Supplementary note: computed sequence edits to a nanobody against a bacterial helix-turn-helix transcriptional regulator

The target was a helix-turn-helix transcriptional regulator from Bacteria, a class of protein that typically controls genes by binding DNA; the sequence used may be one domain of it.

Target sequence: MARINAKALHEQAMRDDPEYRREYEALEEEYNLVEAMLDARQQAGLTQAQVAERMGVKQPVVAKMEGGKSNVSLDTLKRYAKATGTKIKVEFTRV

The site considered here lay mainly on helices of the target. It combined tyrosines and nonpolar residues (Tyr20, Tyr24, Leu27, Tyr31, Val34, Leu38) with acidic ones (Glu28, Glu30, Glu35, Asp39, Glu66). Arg41, Gln42 and Gln48 added a more polar edge, and Gly67 and Gly68 lay beside Glu66.

The binder was a nanobody, a single antibody domain that contacts its target through three loops (CDR1, CDR2 and CDR3) and some of the framework between them. Its residues are numbered sequentially along the chain, not by an antibody scheme.

Starting nanobody sequence: DVQLQASGGGSVQAGGSLRLSCVASQNISDFIAMGWYRQVPGSQRERVALIRGDRILYAGSVEGRFTISRDNAKNSIYLQMNNLKPEDSAVYYCRAQSSNAYWGQGTQVTVSS

In silico complex, binder last:
């Protein structure tokens, strides 16, 4: 499917719509987190079910976390890190 | 397992264009996300463009110059790269995500001044 105008619509919204821009920039941070979580599990050689078992939750909970469709608390992230043999490091960078 | 085959790299002069293609071994509608990443030796891989659902994300350094697209019928995503600059030189990788992440082999893009 060709999306000839999608780029132009995006660029216009970034210029003209502060709410679109805010949501777009928040999406980048969401994907950074999701990618880091998935990388941690895969490097540990674990399935979603195995991580869920270690966390004391059902597999769909882990699948939802890794799909970026849930609000993940810091406490939940710490438990995920423990389950995958990793630690969380957080940096705030100046804008 | 999922296989991703990236192609379309090459050498061009600054200001030129290239189009990268990535063909998946399964229906790409099954992936949560697909995207293009690039890596210069000695640096971390950088996300360049990503499609997830109806949303598209670009790195700021390529905004306005690169366009990611998807063709479900061909199980492919593309990266149209216009107005290329020497700093765009890198190995480009496609990535797909379902329950796991999968990476294609890289394709080299070299932009000379």

In the starting model, binder Arg47 formed a salt bridge with target Glu35, as did binder Arg95 in CDR3. In CDR2, Arg52 paired with target Glu30, while Leu50 and Leu57 supplied nonpolar contacts to Tyr31 and Tyr24. Further along CDR3, Gln97 and Ala101 lay against target Leu38, and Asn100 hydrogen-bonded to Arg41.

Both the structures and the outcomes described below were computed; none was measured. Each variant was compared with the incumbent, the best design so far, and replaced it only when predicted to be better.

The first variant carried Arg52Tyr, in CDR2. With this edit in place, binding to the target was predicted to be far stronger than for the incumbent, and Tyr52 was carried forward. Arg52 had formed a salt bridge with target Glu30, packed against Tyr31 and hydrogen-bonded to the backbone of Gly67. Tyr52 gave up the salt bridge but kept a hydrogen bond to Glu30, and it packed against Leu27, Glu30 and Tyr31. An aromatic side chain with a polar hydroxyl probably suited this mixed surface better than a charged one. The gain came despite the loss of Arg47's hydrogen bond to the Glu28 backbone and of Arg95's packing on Glu35.

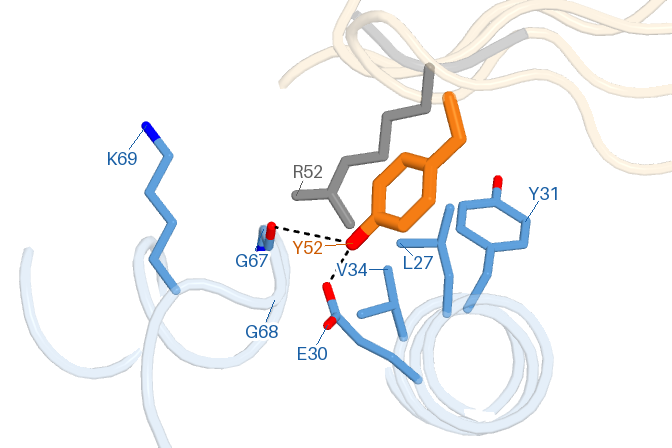
Close-up of Arg52Tyr, with the old side chain in gray, the new one in orange and target residues, including Leu27, Glu30, Tyr31 and Gly67, in blue. Only one of the repeated predictions is pictured each time, with dashes for its possible hydrogen bonds; the text follows the consensus of the predictions, so the two can differ.

The next variant joined two CDR2 edits, Asp54Gln/Leu57Trp. On this prediction, the pair would make binding no different, and the incumbent was retained. Residue 54 had no steady contact with the target either before or after its edit. Leu57 already packed against Tyr24, Leu27 and Glu28, and Trp57 covered the same three residues. The larger ring therefore appeared to add no new partner. Elsewhere, Gly64 gained a backbone hydrogen bond to Lys7 and Arg95 regained its packing on Glu35, without a visible benefit to the predicted outcome.

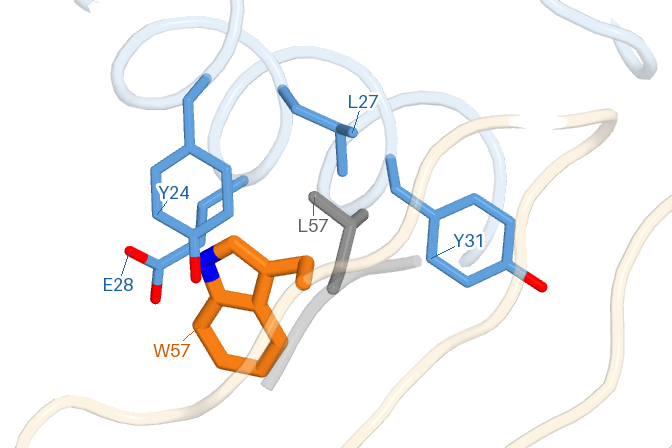
Close-up of Leu57Trp, with target Tyr24, Leu27, Glu28 and Tyr31 drawn.

Ile56Met was then tried alone, one position earlier in CDR2. If this edit were made, binding to the target would likely be comparable, and Ile56 stayed. Both side chains only grazed target Tyr24. Exchanging one nonpolar residue for another at so lightly used a position plausibly changed little, although neighboring Leu57 lost its packing on Glu28.

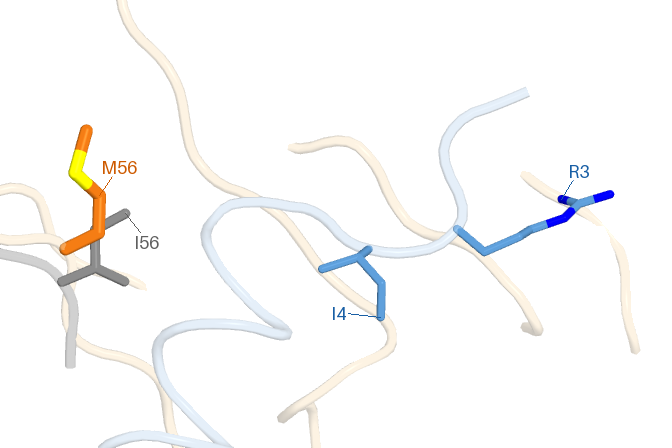
Close-up of Ile56Met, with target Arg3 and Ile4 drawn.

The following variant paired an edit in CDR1 with one in CDR3, Ile32Phe/Gln97Asp. In summary, it was a predicted improvement, and both edits were carried forward. Ile32 had made only slight contact with target Gly67, whereas Phe32 packed against Val34 and Gly67. At position 97, Gln had hydrogen-bonded to Tyr31 and to the backbone of Glu66 while packing on Tyr31 and Leu38. Asp97 kept the hydrogen bond to Tyr31 and the packing on Leu38 but lost the rest. Thr67 gained a hydrogen bond to Lys7, and Arg95 lost one to Tyr31. Contacts were thus both won and lost, and they do not show which edit was responsible for the gain.

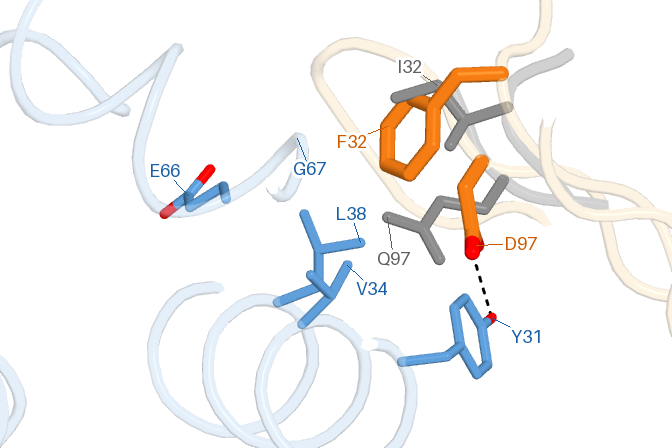
Close-up of Ile32Phe and Gln97Asp, with target Tyr31, Val34, Leu38, Glu66 and Gly67 drawn.

Asn100Glu came next, in CDR3 at the polar edge of the site. With this edit in place, binding was predicted to be about the same as for the incumbent, so Asn100 was kept. Asn100 had hydrogen-bonded to target Arg41 and packed against Gln42. Glu100 formed a salt bridge with Arg41, kept the packing on Gln42 and added a hydrogen bond to it. The opposite charge did find its partner, but Asn already satisfied Arg41 with a polar contact, which may be why the exchange brought no clear gain.

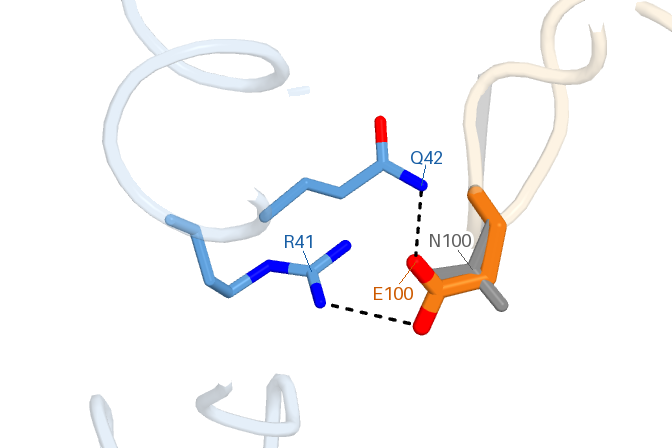
Close-up of Asn100Glu, with target Arg41 and Gln42 drawn.

Another variant combined Ile56Met with a different aromatic residue at the neighboring position, Ile56Met/Leu57Phe. On this prediction, the two edits would make binding stronger, and both were carried forward. Phe57 packed against Tyr24, Leu27 and Glu28, just as Leu57 had. Met56 formed a backbone hydrogen bond to Tyr24, while Tyr58 lost its own backbone hydrogen bond to that residue and Thr67 lost its hydrogen bond to Lys7. Because Ile56Met alone had been neutral on an earlier incumbent, Phe57 may account for more of the gain, but it was not tested by itself, and the contacts do not settle the matter.

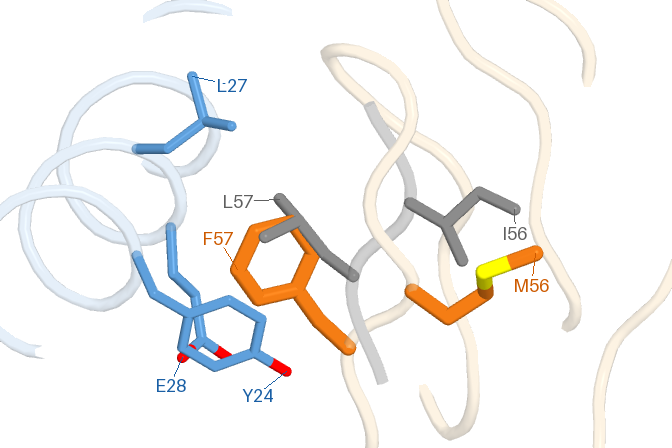
Close-up of Ile56Met and Leu57Phe, with target Tyr24, Leu27 and Glu28 drawn.

Attention then moved to CDR3 with Arg95Gly/Ser98Val. If these edits were made, binding to the target would likely be far poorer, and neither was kept. In the incumbent, Arg95 formed a salt bridge with target Asp39, while Ser98 lightly touched Leu38. The model could not place the variant reliably on the target, so its contacts cannot be described. Glycine has no charged side chain to pair with Asp39, and that loss is a likely contributor, though the edit at Ser98 was not separated from it.

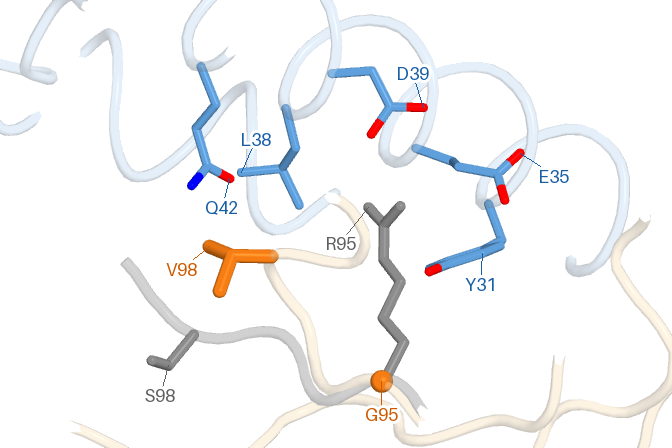
Close-up of Arg95Gly and Ser98Val laid onto the earlier design's pose, with target Tyr31, Glu35, Leu38, Asp39 and Gln42 drawn.

Leu50Trp enlarged a nonpolar side chain at the start of CDR2. In summary, it was a predicted neutral change, and Leu50 remained. Leu50 and Trp50 both packed against target Tyr31. Arg47 gained packing on Glu35, but Arg55 lost its packing on Leu27. The bigger aromatic group seemed to do the same job as leucine, with small shifts around it that may have offset one another.

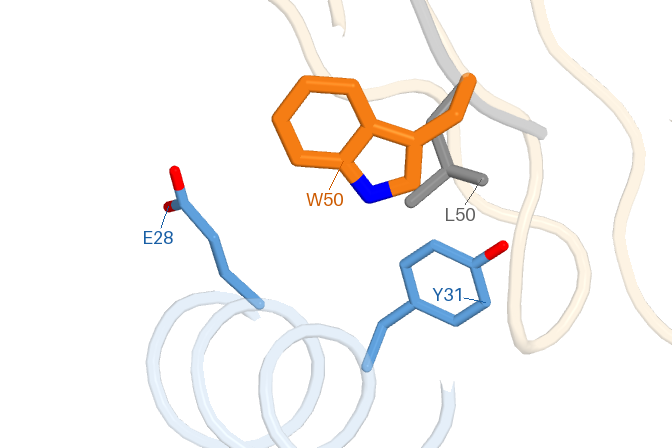
Close-up of Leu50Trp, with target Glu28 and Tyr31 drawn.

Tyr52Leu/Ala101Ser revisited position 52 and added a small polar residue late in CDR3. With both edits in place, binding was predicted to be weaker than for the incumbent, which was retained. Tyr52 had packed against Leu27, Glu30 and Tyr31 and hydrogen-bonded to Glu30. Leu52 still covered Leu27 and Tyr31 but lost both interactions with Glu30, which a purely nonpolar side chain cannot replace with a hydrogen bond. This probably contributed to the decline. Ser101 kept the backbone hydrogen bond to Gln42 that Ala101 had made, yet neighboring Asn100 no longer packed on Gln42, so a share of the loss may lie there. Phe32 gained packing on Tyr31.

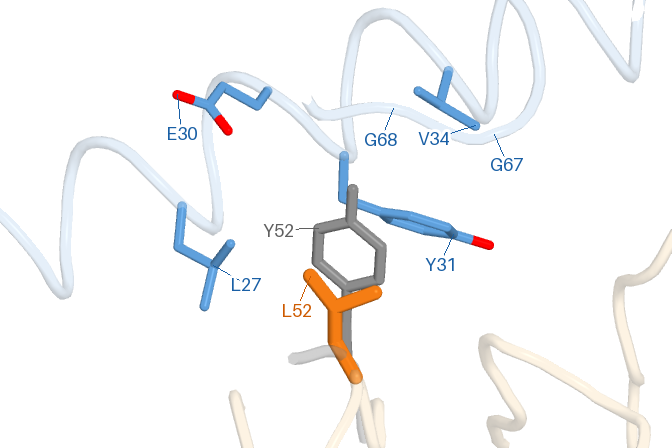
Close-up of Tyr52Leu, with target Leu27, Glu30, Tyr31, Val34, Gly67 and Gly68 drawn.

Phe32Tyr/Arg95Gln placed a hydroxyl on the CDR1 ring and removed a charge from CDR3. On this prediction, the pair would make binding far weaker, and the incumbent stood. Phe32 had packed against Val34 and Gly67, and Arg95 had been paired with Asp39. No dependable placement of this variant was obtained, so its new contacts are unknown. Glutamine is polar but uncharged and cannot form the salt bridge with Asp39, a plausible cause that remains tangled with the edit at Phe32.

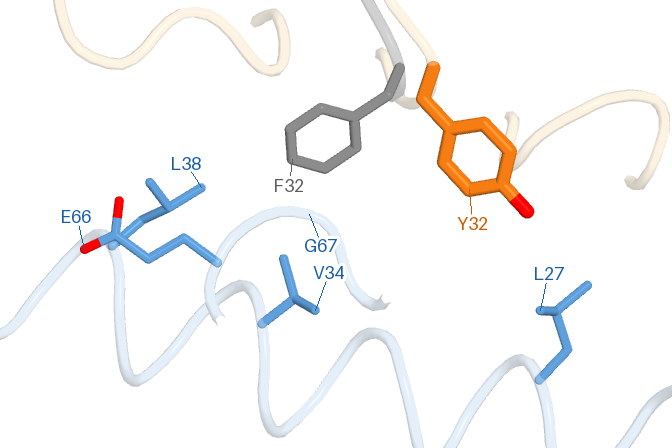
Close-up of Phe32Tyr laid onto the earlier design's pose, with target Leu27, Val34, Leu38, Glu66 and Gly67 drawn.

Tyr58His/Ser99Thr made one edit in CDR2 and one in CDR3. If both were made, binding to the target would likely be comparable, and neither was adopted. Neither Tyr58 nor His58 held a steady contact with the target. Thr99 preserved the backbone hydrogen bond that Ser99 made to Arg41 and also packed on Gln48. With the main contact unchanged, the extra touch from threonine's methyl group apparently counted for little.

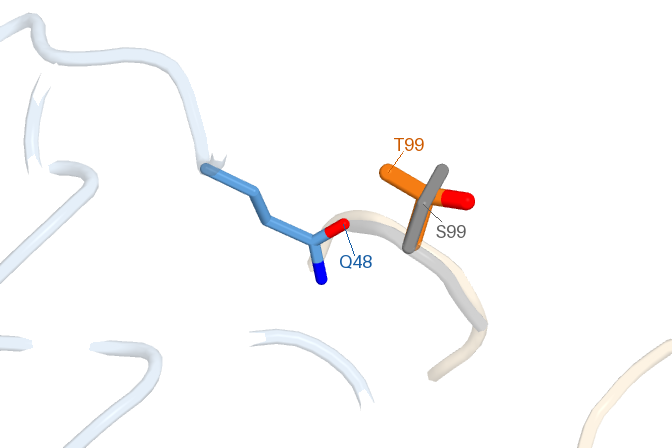
Close-up of Ser99Thr, with target Gln48 drawn.

Leu50Glu/Phe57Tyr introduced a negative charge and a hydroxyl into CDR2. In summary, it was a large predicted setback, and both original residues stayed. Leu50 had packed on Tyr31, and Phe57 on Tyr24, Leu27 and Glu28. The modelled position of this variant was too uncertain for its contacts to be read. An acidic residue at position 50 would replace a nonpolar contact on a surface already rich in glutamates, a likely source of trouble, although the variant does not isolate it from Phe57Tyr.

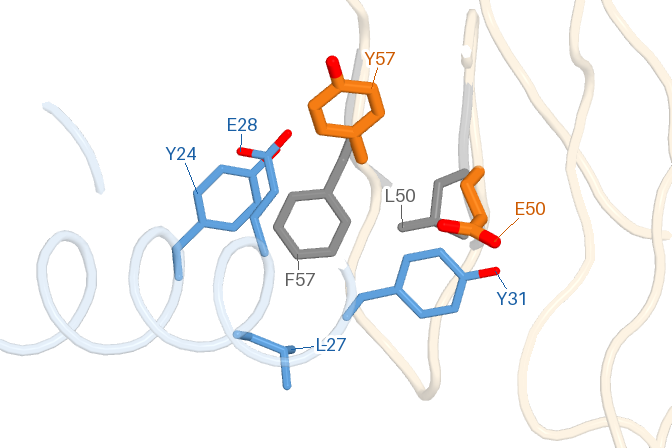
Close-up of Leu50Glu and Phe57Tyr laid onto the earlier design's pose, with target Tyr24, Leu27, Glu28 and Tyr31 drawn.

Met56Leu was tested alone. With this edit in place, binding was predicted to be about the same as for the incumbent, and Met56 was kept. Both residues made a backbone hydrogen bond to Tyr24. Since that contact does not come from the side chain, exchanging two nonpolar side chains of similar size plausibly left it undisturbed.

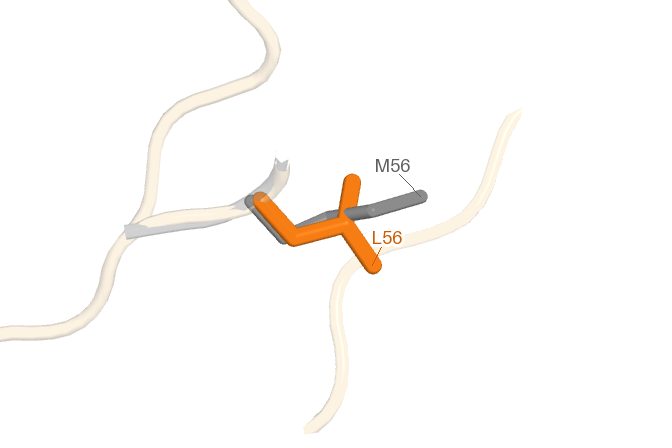
Close-up of Met56Leu, where no target residue is close enough to be drawn.

Tyr52Ser/Ser99Asn returned to position 52 with a much smaller side chain. On this prediction, the pair would make binding far weaker, and it was not adopted. Tyr52's packing on Leu27, Glu30 and Tyr31 and its hydrogen bond to Glu30 disappeared, leaving Ser52 with only a faint contact to Leu27. Asn99 kept the backbone hydrogen bond to Arg41. Serine is too small to replace the tyrosine's surface, which probably explains much of the fall. New contacts did not make up for it: a Tyr58 backbone hydrogen bond to Tyr24, an Arg95 salt bridge with Glu35, and Asp97 packing on Tyr31.

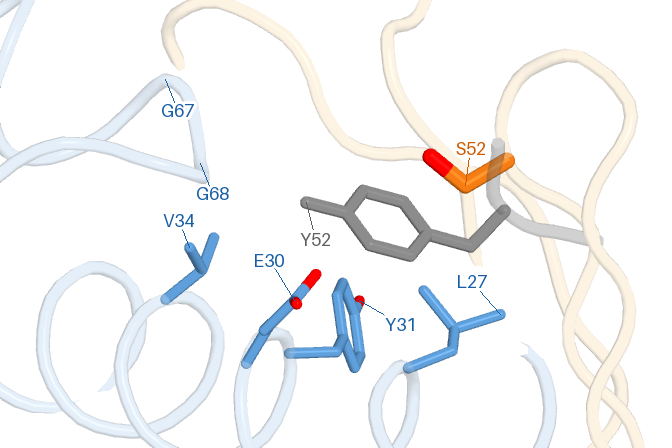
Close-up of Tyr52Ser, with target Leu27, Glu30, Tyr31, Val34, Gly67 and Gly68 drawn.

Met56Val/Ser98Phe put a shorter nonpolar residue in CDR2 and a large ring in CDR3. If these edits were made, binding to the target would likely be far poorer, and the incumbent was retained. Met56 had supplied a backbone hydrogen bond to Tyr24, and Ser98 had lightly touched Leu38. The variant could not be positioned with confidence, so its contacts cannot be compared. The much greater bulk of Phe98 may have been hard to accommodate, but the two edits were not tested apart.

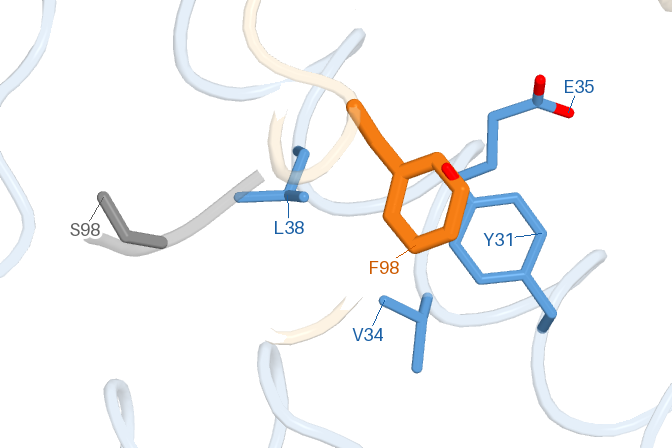
Close-up of Ser98Phe laid onto the earlier design's pose, with target Tyr31, Val34, Glu35 and Leu38 drawn.

Ala33Val/Gly53Tyr added bulk in both CDR1 and CDR2. In summary, it was a predicted setback, and neither edit was kept. Val33 packed on Tyr31, as Ala33 had. Gly53 had scarcely met Leu27, whereas Tyr53 packed against Leu27 and Lys69 and hydrogen-bonded to the backbone of Gly67. Arg95 also gained a salt bridge with Glu35. The contacts therefore increased while the predicted binding fell, and they do not explain the result.

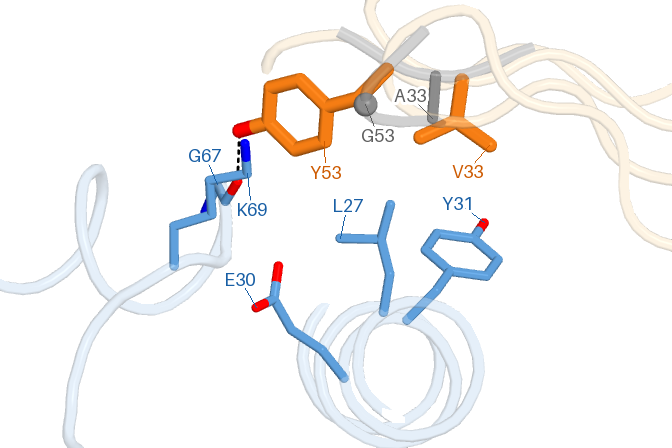
Close-up of Ala33Val and Gly53Tyr, with target Leu27, Glu30, Tyr31, Gly67 and Lys69 drawn.

Phe32Gln/Phe57Tyr made two aromatic positions more polar. With both edits in place, binding was predicted to be weaker than for the incumbent, which remained unchanged. Gln32 exchanged Phe32's packing on Val34 and Gly67 for a hydrogen bond to the Glu66 backbone. Tyr57 kept all of Phe57's packing and added a hydrogen bond to Glu28. Losing nonpolar surface at position 32 is therefore the likelier cause, though the edits were not separated. Met56 lost its backbone hydrogen bond to Tyr24, while Tyr58 gained one; Tyr52 and Glu63 gained hydrogen bonds to the Gly67 backbone and to His10.

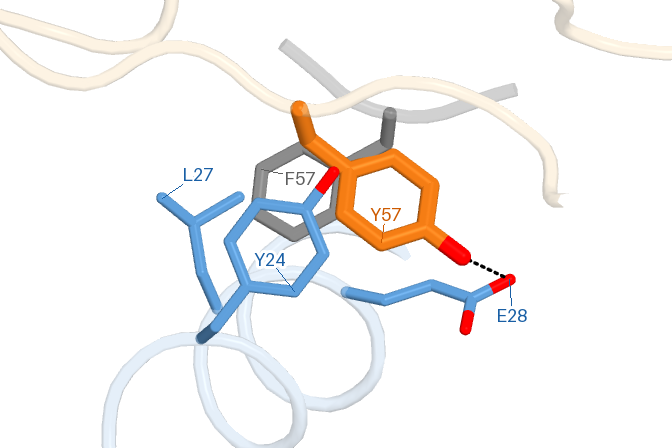
Close-up of Phe57Tyr, with target Tyr24, Leu27 and Glu28 drawn.

Arg95Met/Asp97Phe replaced two charged CDR3 residues with nonpolar ones. On this prediction, the pair would make binding far weaker, and both charged residues were retained. Arg95 had been paired with Asp39, while Asp97 had hydrogen-bonded to Tyr31 and packed on Leu38. Once more, the model gave no trustworthy placement. Methionine has length but no charge to answer Asp39, and Phe97 cannot form a side-chain hydrogen bond to Tyr31; either loss could have contributed.

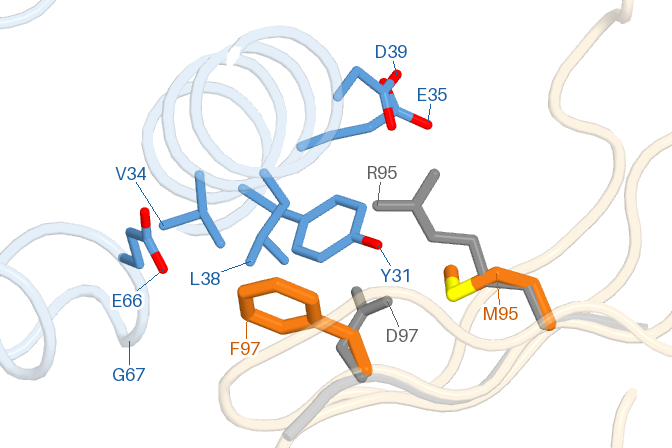
Close-up of Arg95Met and Asp97Phe laid onto the earlier design's pose, with target residues including Tyr31, Glu35, Leu38 and Asp39 drawn.

Phe32Leu was the last edit, made alone in CDR1. If it were made, binding to the target would likely be comparable, and Phe32 stayed. Leu32 kept the packing on Gly67 but lost that on Val34. Since leucine is also nonpolar, an aromatic ring does not appear to be essential here.

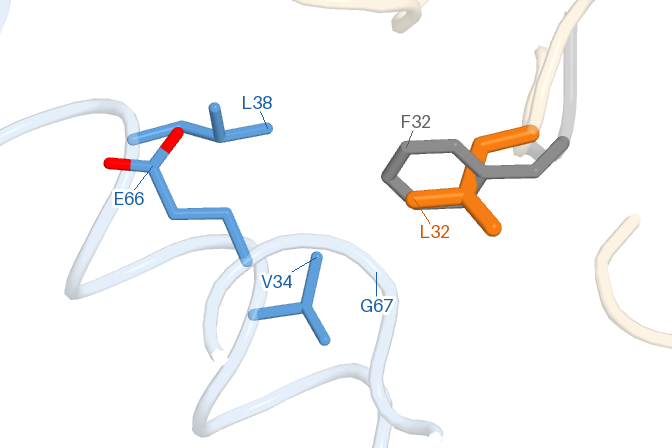
Close-up of Phe32Leu, with target Val34, Leu38, Glu66 and Gly67 drawn.

The overall best design was the incumbent that carried Ile32Phe, Arg52Tyr, Ile56Met, Leu57Phe and Gln97Asp. It was predicted to bind far better than the starting nanobody, and its modelled interface was confident.

Final nanobody sequence: DVQLQASGGGSVQAGGSLRLSCVASQNISDFFAMGWYRQVPGSQRERVALIYGDRMFYAGSVEGRFTISRDNAKNSIYLQMNNLKPEDSAVYYCRADSSNAYWGQGTQVTVSS

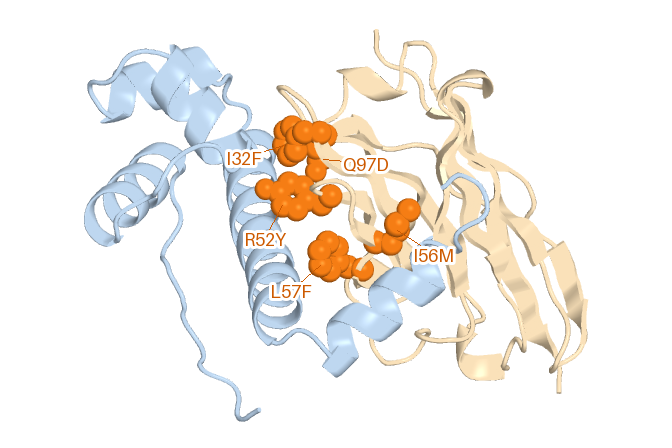
The whole final complex, with the target in pale blue, the binder in pale orange and the side chains that differ from the start shown as orange spheres.

Taken together, the predictions favor a binder that sets nonpolar and aromatic surface against the target's helices and keeps a few well-placed charges and polar groups. Position 52 gave the clearest lesson. Tyrosine, which packs against Leu27, Glu30 and Tyr31 while hydrogen-bonding to Glu30, was favored over arginine; the variants with leucine or serine there fared worse, though each carried a second edit. At position 57, phenylalanine suits the surface formed by Tyr24, Leu27 and Glu28, but its advantage over leucine was seen only alongside Met56. Position 50 accepts leucine or tryptophan against Tyr31, and an acidic residue there is best avoided, with the caution that glutamate was tried only in a pair. Position 32 calls for a nonpolar side chain, with phenylalanine and leucine predicted to be equivalent.

In CDR3, the predictions favor keeping Arg95 opposite Asp39. All three variants that replaced it, with glycine, glutamine or methionine, were predicted to be far worse, although each included another edit. Asp97 is compatible with a hydrogen bond to Tyr31 and packing on Leu38, but its separate contribution is unknown. Asn100 and Glu100 serve about equally well beside Arg41 and Gln42, and position 99 tolerates threonine, as its main contact comes from the backbone. Position 56 accepts isoleucine, methionine or leucine. Larger side chains at positions 53 and 98 deserve caution, since the variants containing them did poorly, though never as single edits. New contacts alone are not a reliable guide: several variants gained them without any predicted gain in binding.